# Fitting a minibinder to a mixed helical surface

A surface that mixes greasy and polar groups poses a chemical problem: a binder has to cover exposed hydrocarbon without burying charges or hydrogen-bonding groups that then lack partners. The surface here belonged to a nucleotidyltransferase substrate-binding family protein, possibly a single domain of it. Its largely helical site placed isoleucine, methionine, tyrosine and glycine beside aspartate and glutamine.

Target sequence: MKKLDNFANCLDILKQADFELADSNDIYRMGVVGQFNLTFELAWKALQEVLRMHGVEGAETGSPREILQVGYKVGFVNDSSVWLLMLKKRNTSIHIYNEEEIDELIVFIRDSFIPAFTDLEETLQEKLIEVDEW

Starting 68-residue minibinder: HPVMSPEERRLYDSGILEAAIVFLKMIISDKGARYEDSDDEDEREMLAEQIEQAKGMLKEAEAALAAQ

Here is the predicted structure of the unmutated complex.
């Protein structure tokens, strides 16, 4: 599935990021935040597509928040609080220029968001196999 | 023969450079729109400074990508 492949590839780049380099290089730091934003966009779009393939009601259209809520309701998304924090950080990252706030976001990406992305990617692969068996 | 530092090579090889360029362009676009909409002289000056900083980083990132 193309959308899931795009999400997985984007997540792999983010997982391989050098977080020590992000501390010392302004362009690299912006790149890590940019990669997170792209990974989040691809994540919820991949989720929407897999939900559609499973016939889940409410997945045809919607905002990222609405799609994440549907995914949580049907058990495709774990830990909704982390995902809502990601959405908030993605929506506000473009407005942040305070160095401390960017550094805090980098820590969340490394320690909280990458694990949550990884869990979703694995779940969506499993759910895609279930559809293909039909 | 320009010598690429290990730091620059990691940025280049990881794909993070492309993400930085995309994000910096989004920042410049958003702050530019806010600048045009603002009536606050202090806010406009702050936004202009942030835009110039982001443009500097964007130029540097684009030059690094072109040096492949």
């Amino acid at each position: 599935m193309k959308k899931l492949d795009n999400f997985a590839n984007c997540l792999d780049i983010l997982k391989q990021a050098d977080f020590e380099l992000a501390d010392s290089n302004d362009i690299y730091r912006m790149g890590v935040v940019g990669q997170f934003n792209l990974t989040f966009e691809l994540a919820w779009k991949a989720l929407q597509e897999v939900l559609r393939m499973h016939g889940v009601e409410g997945a045809e259209t919607g905002s990222p928040r609405e799609i994440l809520q549907v995914g949580y309701k049907v058990g495709f998304v774990n830990d909704s609080s982390v995902w809502l924090l990601m959405l908030k950080k993605r929506n506000t990252s473009i407005h942040i220029y305070n160095e401390e706030e960017i550094d805090e976001l980098i820590v969340f990406i490394r320690d909280s968001f990458i694990p949550a992305f990884t869990d979703l990617e694995e779940t969506l692969q499993e759910k895609l196999i279930e559809v293909d068996e039909w | 023969h320009p010598v690429m530092s290990p730091e620059e090579r990691r940025l280049y090889d990881s794909g993070i450079l492309e993400a930085a360029i995309v994000f910096l362009k989004m920042i410049i676009s958003d702050k530019g729109a806010r600048y045009e909409d603002s009536d606050d002289e202090d806010e406009r000056e702050m936004l202009a400074e942030q835009i110039e900083q982001a443009k500097g980083m964007l130029k540097e990132a684009e030059a690094a990508l072109a040096a492949q």

All structures were computed, and each outcome reflects how a structure prediction model scored the variant's interface, not a measurement. Every change was made in the binder, and each variant was compared with its parent, the best design up to that point.

## E60R

Binder E60, in helix 2, lay against target I27. Changing it to arginine had a neutral predicted effect, and the parent was retained. R60 kept that contact and formed a salt bridge with target D26, while binder A61 also reached I27. The new charge pair may have gained little because exposed charges are already well solvated by water.

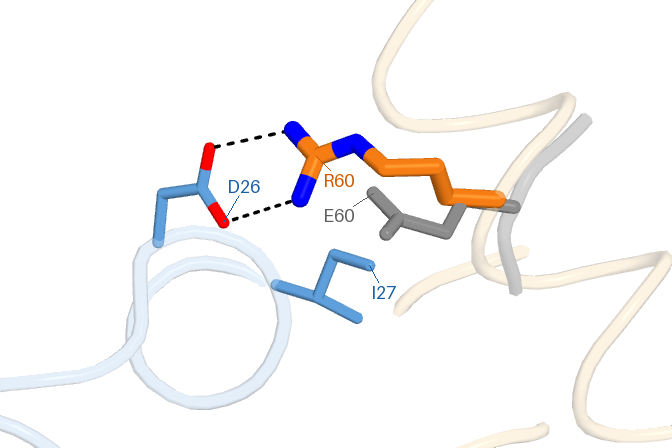
E60R beside target D26 and I27, with the old side chain in gray, the new one in orange and target residues in blue. Here and below, any dashes link polar atoms that lie close in one sampled model; the description keeps to bonds found in a majority of the models.

## R10E + A19N + F23H

In binder helix 1, R10 had no stable contact, A19 sat against target G31, G34 and Q35, and F23 covered target M30, V33, G34, S93 and I94. The predicted effect was strongly negative. The model could no longer place the binder reliably. Polar groups at 19 and 23 probably suited this largely nonpolar patch poorly, although no single change could be blamed.

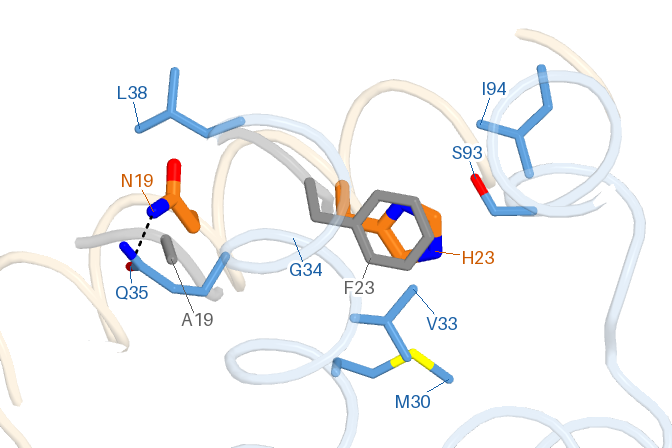
F23H and A19N with target M30, V33, G34, Q35, S93 and I94.

## A19Y

Here only A19 changed, exchanging the methyl group that faced target G31, G34 and Q35 for a phenol. This was predicted to destabilize the complex severely, and no dependable binding geometry emerged. Glycines let a neighboring helix approach closely, so there was probably no room for tyrosine.

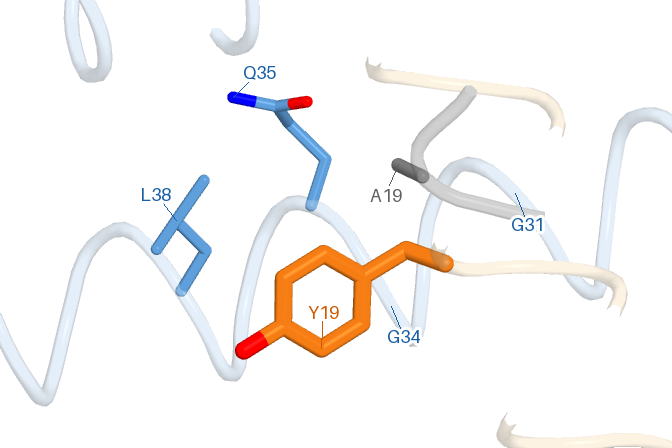
A19Y with target G31, G34, Q35 and L38.

## L11A + I16H + F23D

Binder L11 touched target Y28, I16 nestled among target I13, Y28, G31 and Q35, and F23 covered the patch around target M30. The variant was far inferior by the score. Its placement was uncertain, plausibly because it shed much of helix 1's hydrophobic surface and offered a carboxylate to a greasy patch.

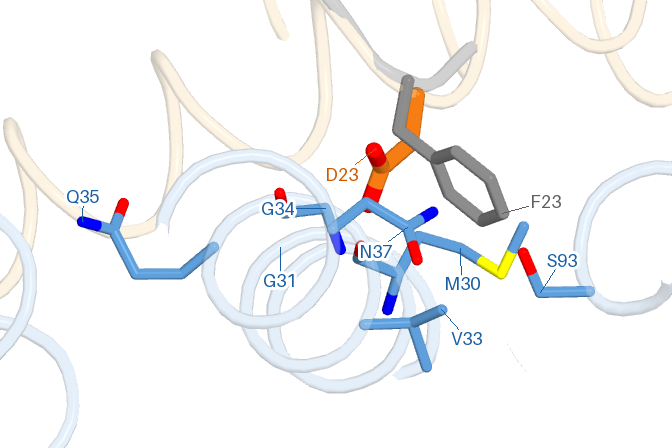
F23D, laid onto the earlier design's pose, near target M30, V33, G34 and S93.

## I16E + F23Y + A54L

Alongside I16 and F23, with their contacts around target Y28 and M30, this variant changed helix 2's A54, which shared a backbone hydrogen bond with target Y97. A large destabilization was predicted. Again the model found no convincing arrangement. Burying a charge at 16 seemed a likely cost, but the added hydroxyl at 23 or bulk at 54 could also have contributed.

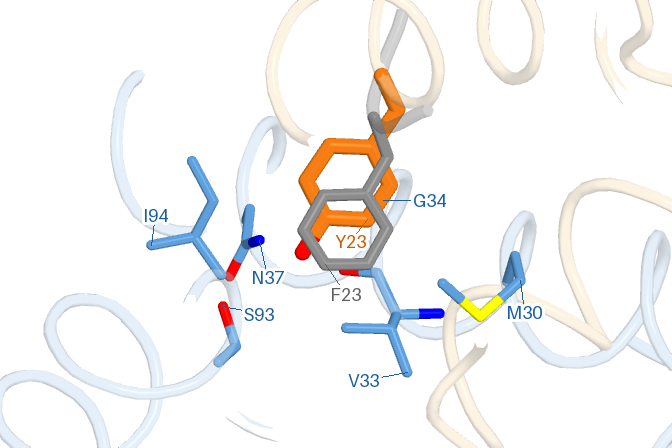
F23Y, laid onto the earlier design's pose, near target M30, V33, G34 and I94.

## D30Q

Binder D30, in helix 1, rested on target I94 and hydrogen-bonded to target H95. With glutamine there, the predicted effect was strongly positive, and this variant became the parent.

Q30 kept the I94 contact but gave up the hydrogen bond. Farther away, binder M4 met target Q16, binder R9 bonded to the backbone of that residue, and binder Y12 bonded to target D12. Binder A19 and L24 lost their contacts with target G31 and M30, respectively. A neutral amide may have been easier to hold beside isoleucine, allowing the helix to settle differently.

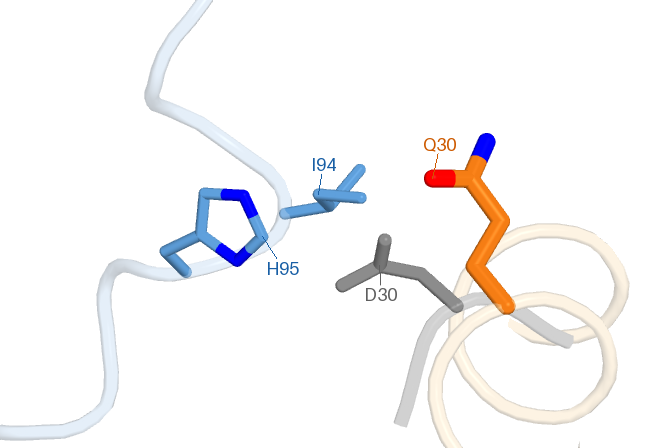
D30Q with target I94 and H95.

## E60R with Q30 in place

In the new parent, E60 still lay against target I27. This time arginine was predicted to destabilize the complex greatly. R60 again paired with target D26, but the newly acquired interactions of binder M4, R9 and Y12 disappeared, and the earlier A19 and L24 contacts returned. The change apparently undid the shift that came with Q30, a cost it could not have incurred in the starting design.

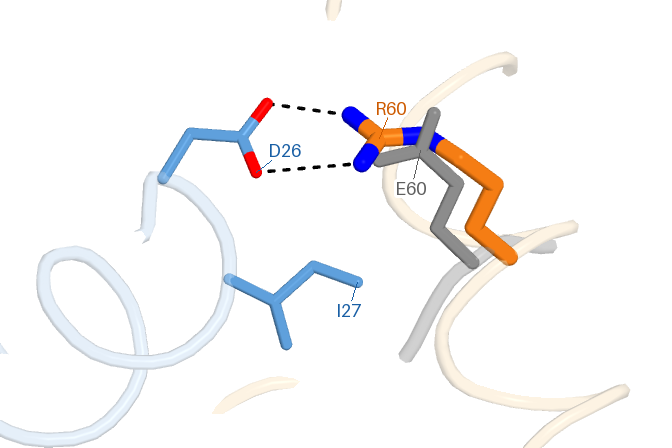
E60R with target D26 and I27.

## M4I + R9K + E49D

Binder M4, in a loop, touched target Q16, and R9 hydrogen-bonded to its backbone; E49 in helix 2 had no regular partner. By the score, these conservative changes were far inferior. None of the new residues held a contact, and binder Y12 came away from target D12 and I13. The reach of methionine or arginine may have helped secure this end of the binder.

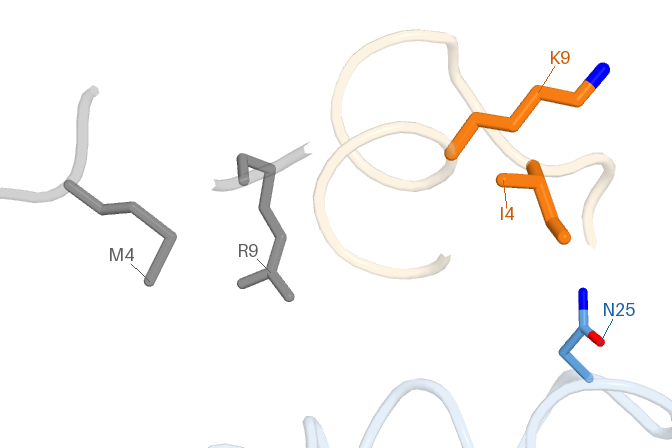
R9K and M4I near target N25, with the old binder laid onto the new pose.

## I16V + A20H + E49N

Binder I16 now contacted target I13, A17, Y28, G31 and Q35. A20 only grazed target I27, M30 and G31, and E49 lay outside the interface. The predicted effect was sharply negative. The binder adopted another pose, with V16 on target M30 and H20 against target G34 and Q35, hydrogen-bonding to the latter. A smaller anchor and a bulkier neighbor may together have dislodged the helix.

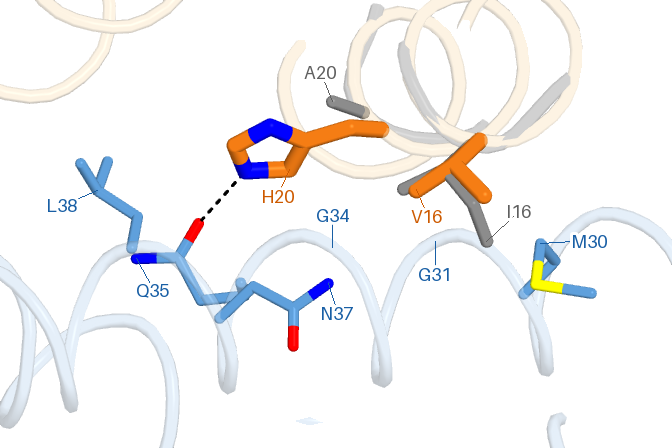
I16V and A20H with target M30, G31, G34 and Q35, the old binder laid onto the new pose.

## G15M + R44K + A61V

Binder G15 skimmed target I13 and Q35, A61 skimmed target I27, and R44 made no lasting contact. The score was essentially unchanged, so the parent stayed. M15 packed against target I13 and V61 against target I27, while binder L17 and A20 also gained contacts. Why this extra packing brought no benefit was unclear.

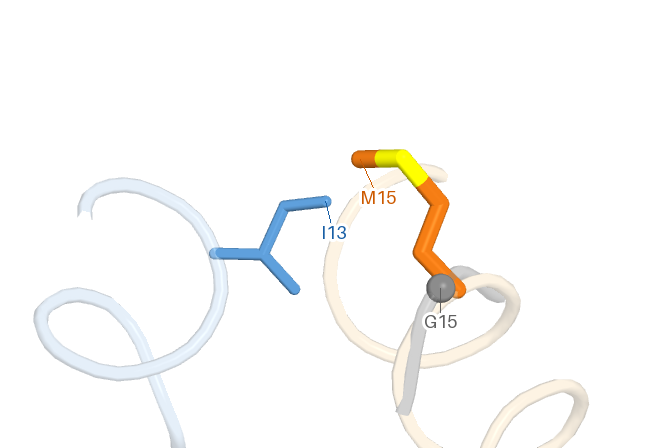
G15M beside target I13.

## Y12F + G15E + I27L

Binder Y12 hydrogen-bonded to target D12 and packed against D12, I13 and Q16. G15 brushed target I13 and Q35, and binder I27 rested on target I94. The combination was predicted to be highly destabilizing.

E15 reached target I13, but F12 lost its hold and L27 only grazed target I94 and Y97. Binder M4 and D13 also left target Q16 and Y28, respectively. Repulsion between E15 and target D12, or a poorer fit of leucine, might have loosened the helix.

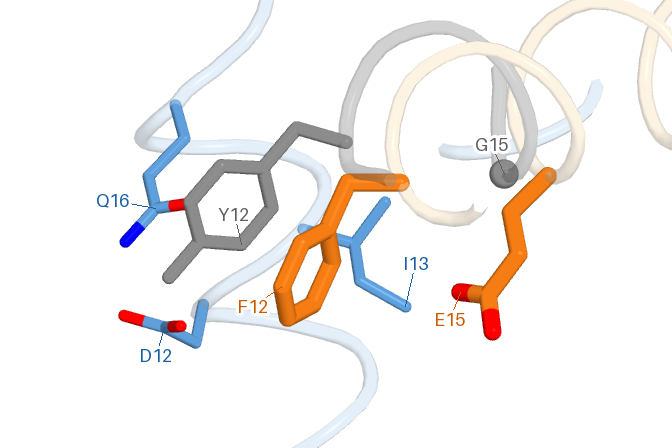
Y12F and G15E with target D12, I13 and Q16.

## F23L

The ring of binder F23 spanned target M30, V33, G34, S93 and I94. Leucine scored about equally and was not carried forward. It retained M30, V33 and G34 while losing S93 and I94, suggesting that nonpolar cover of the first group mattered more than aromaticity.

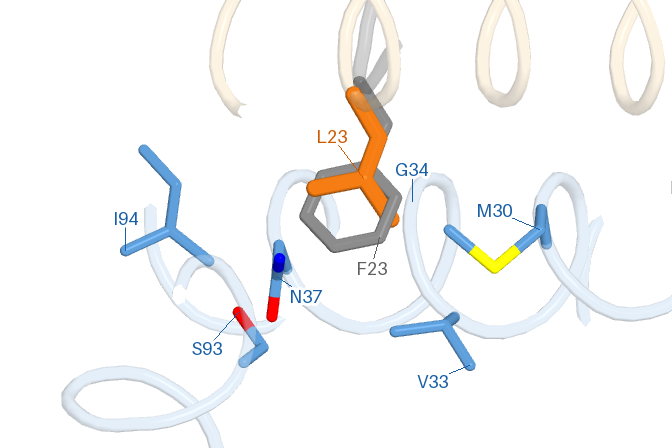
F23L with target M30, V33, G34, S93 and I94.

## L11Y + G15K + M26E

All of these lay in helix 1: L11 no longer had a stable contact, G15 was just within reach of target I13 and Q35, and M26 grazed target I94. The variant was clearly superior by the score and became the parent.

K15 packed on target I13, whereas Y11 and E26 had no steady partners. Methionine and glutamate at 15 had also reached I13, so that contact alone did not explain the gain. Lysine's charge may have complemented nearby target D12, although no salt bridge appeared and the changes were never separated.

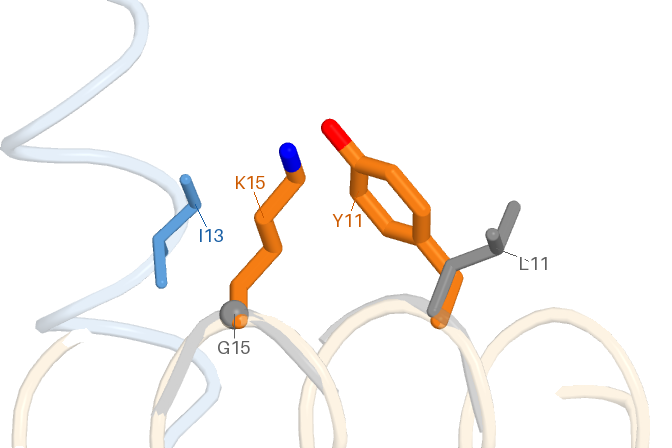
G15K and L11Y with target I13.

## Y12F

This change removed only the hydroxyl of binder Y12, which bonded to target D12 while the residue packed on D12, I13 and Q16. The predicted effect was negligible, and tyrosine was kept. F12 lost D12 but stayed against I13 and Q16. The hydrogen bond thus seemed dispensable here, and the earlier loss with Y12F probably depended on its companion changes or that parent.

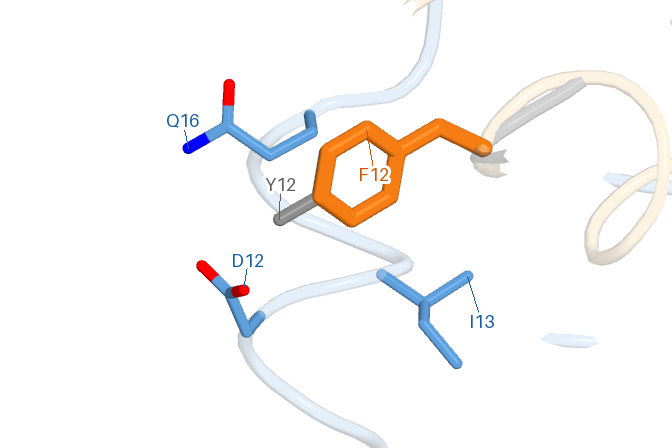
Y12F with target D12, I13 and Q16.

## I16L + M57D + A61L

Binder I16 filled the space around target I13, A17, Y28, G31 and Q35. In helix 2, M57 covered target D26, I27 and M30, and A61 lightly touched I27. The result was much inferior by the score.

L16 lost only G31, and L61 gained packing on target I27, but D57 merely grazed target M30 and binder E60 left I27. Replacing methionine with a short acid near target D26 was a plausible cause, though not an isolated one.

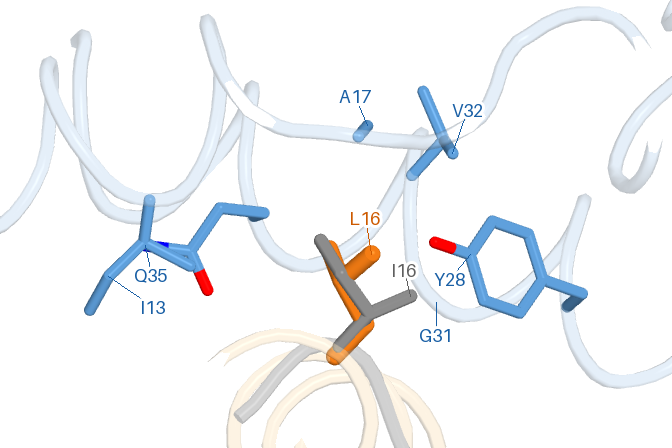
I16L with target I13, A17, Y28, G31 and Q35.

## I16N + A19Q + R44K

Binder I16 occupied its site by target I13 and Y28, A19 faced target G34 and Q35, and R44 remained free of the target. The model predicted a strongly negative effect. The pose changed, with N16 hydrogen-bonding to target N37 and Q19 lying on target M30. The amides were probably ill suited to the snug sites they had inherited.

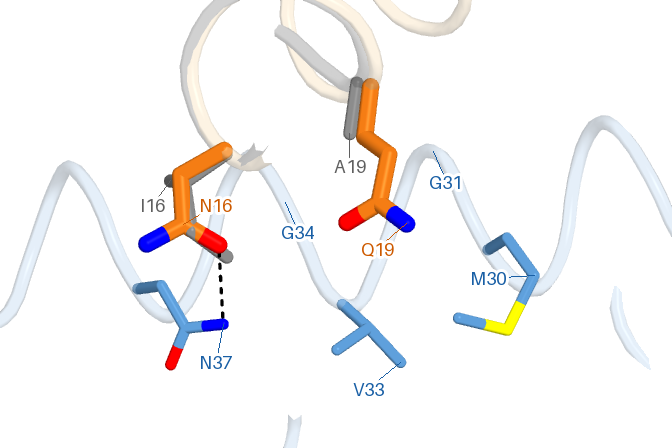
I16N and A19Q with target M30, G34 and N37, the old binder laid onto the new pose.

## A20F

Binder A20 made only glancing contact with target I27, M30 and G31. Phenylalanine was predicted to destabilize the complex substantially. The ring packed on those same residues, and helix 1 gained contacts with target V32 and I96, but binder M57 lost target D26, I27 and M30. The ring apparently displaced helix 2 from that surface.

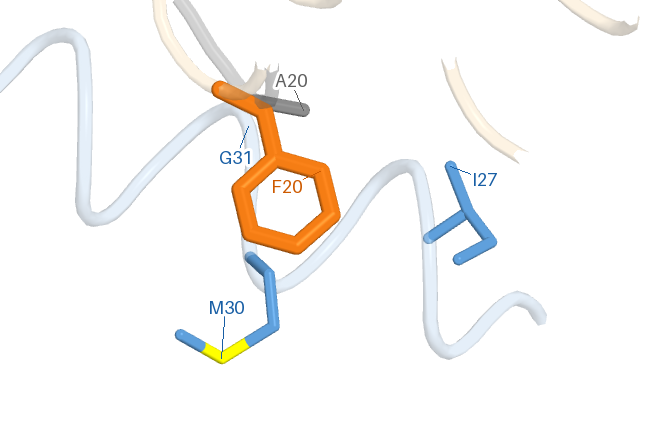
A20F with target I27, M30 and G31.

## The resulting design

The best design carried L11Y + G15K + M26E + D30Q. It was far superior to the start by the score, and its interface was predicted with confidence.

Final sequence: HPVMSPEERRYYDSKILEAAIVFLKEIISQKGARYEDSDDEDEREMLAEQIEQAKGMLKEAEAALAAQ

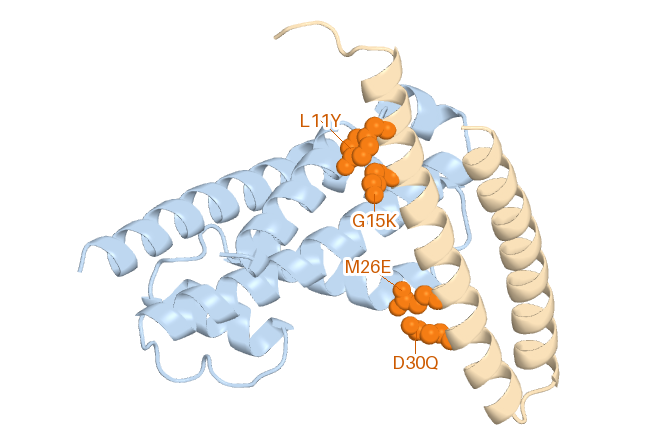
The whole final complex, with the target in pale blue, the binder in pale orange and side chains that differ from the start as orange spheres.

## What the predictions favored at this site

Binder helix 1 carried most of the interface. The predictions favored small residues at 19 and 20, facing the target's G31–G34 stretch, between hydrophobic anchors: isoleucine at 16 and phenylalanine or leucine at 23. Bulk at 19 or 20 was disfavored even as a single change. Polar anchors also fared badly, though only combinations tested them.

Beside target I94, glutamine at binder position 30 was preferred to aspartate, the clearest isolated gain. Near target I13 and Q16, either tyrosine or phenylalanine served at 12, and the best designs retained M4 and R9. K15 was favored as part of a set with Y11 and E26.

On helix 2, the predictions supported keeping M57 against target D26, I27 and M30, and avoiding arginine at 60 once Q30 was present. Throughout, they favored preserving the fit of both helices over adding a local contact that disturbed it.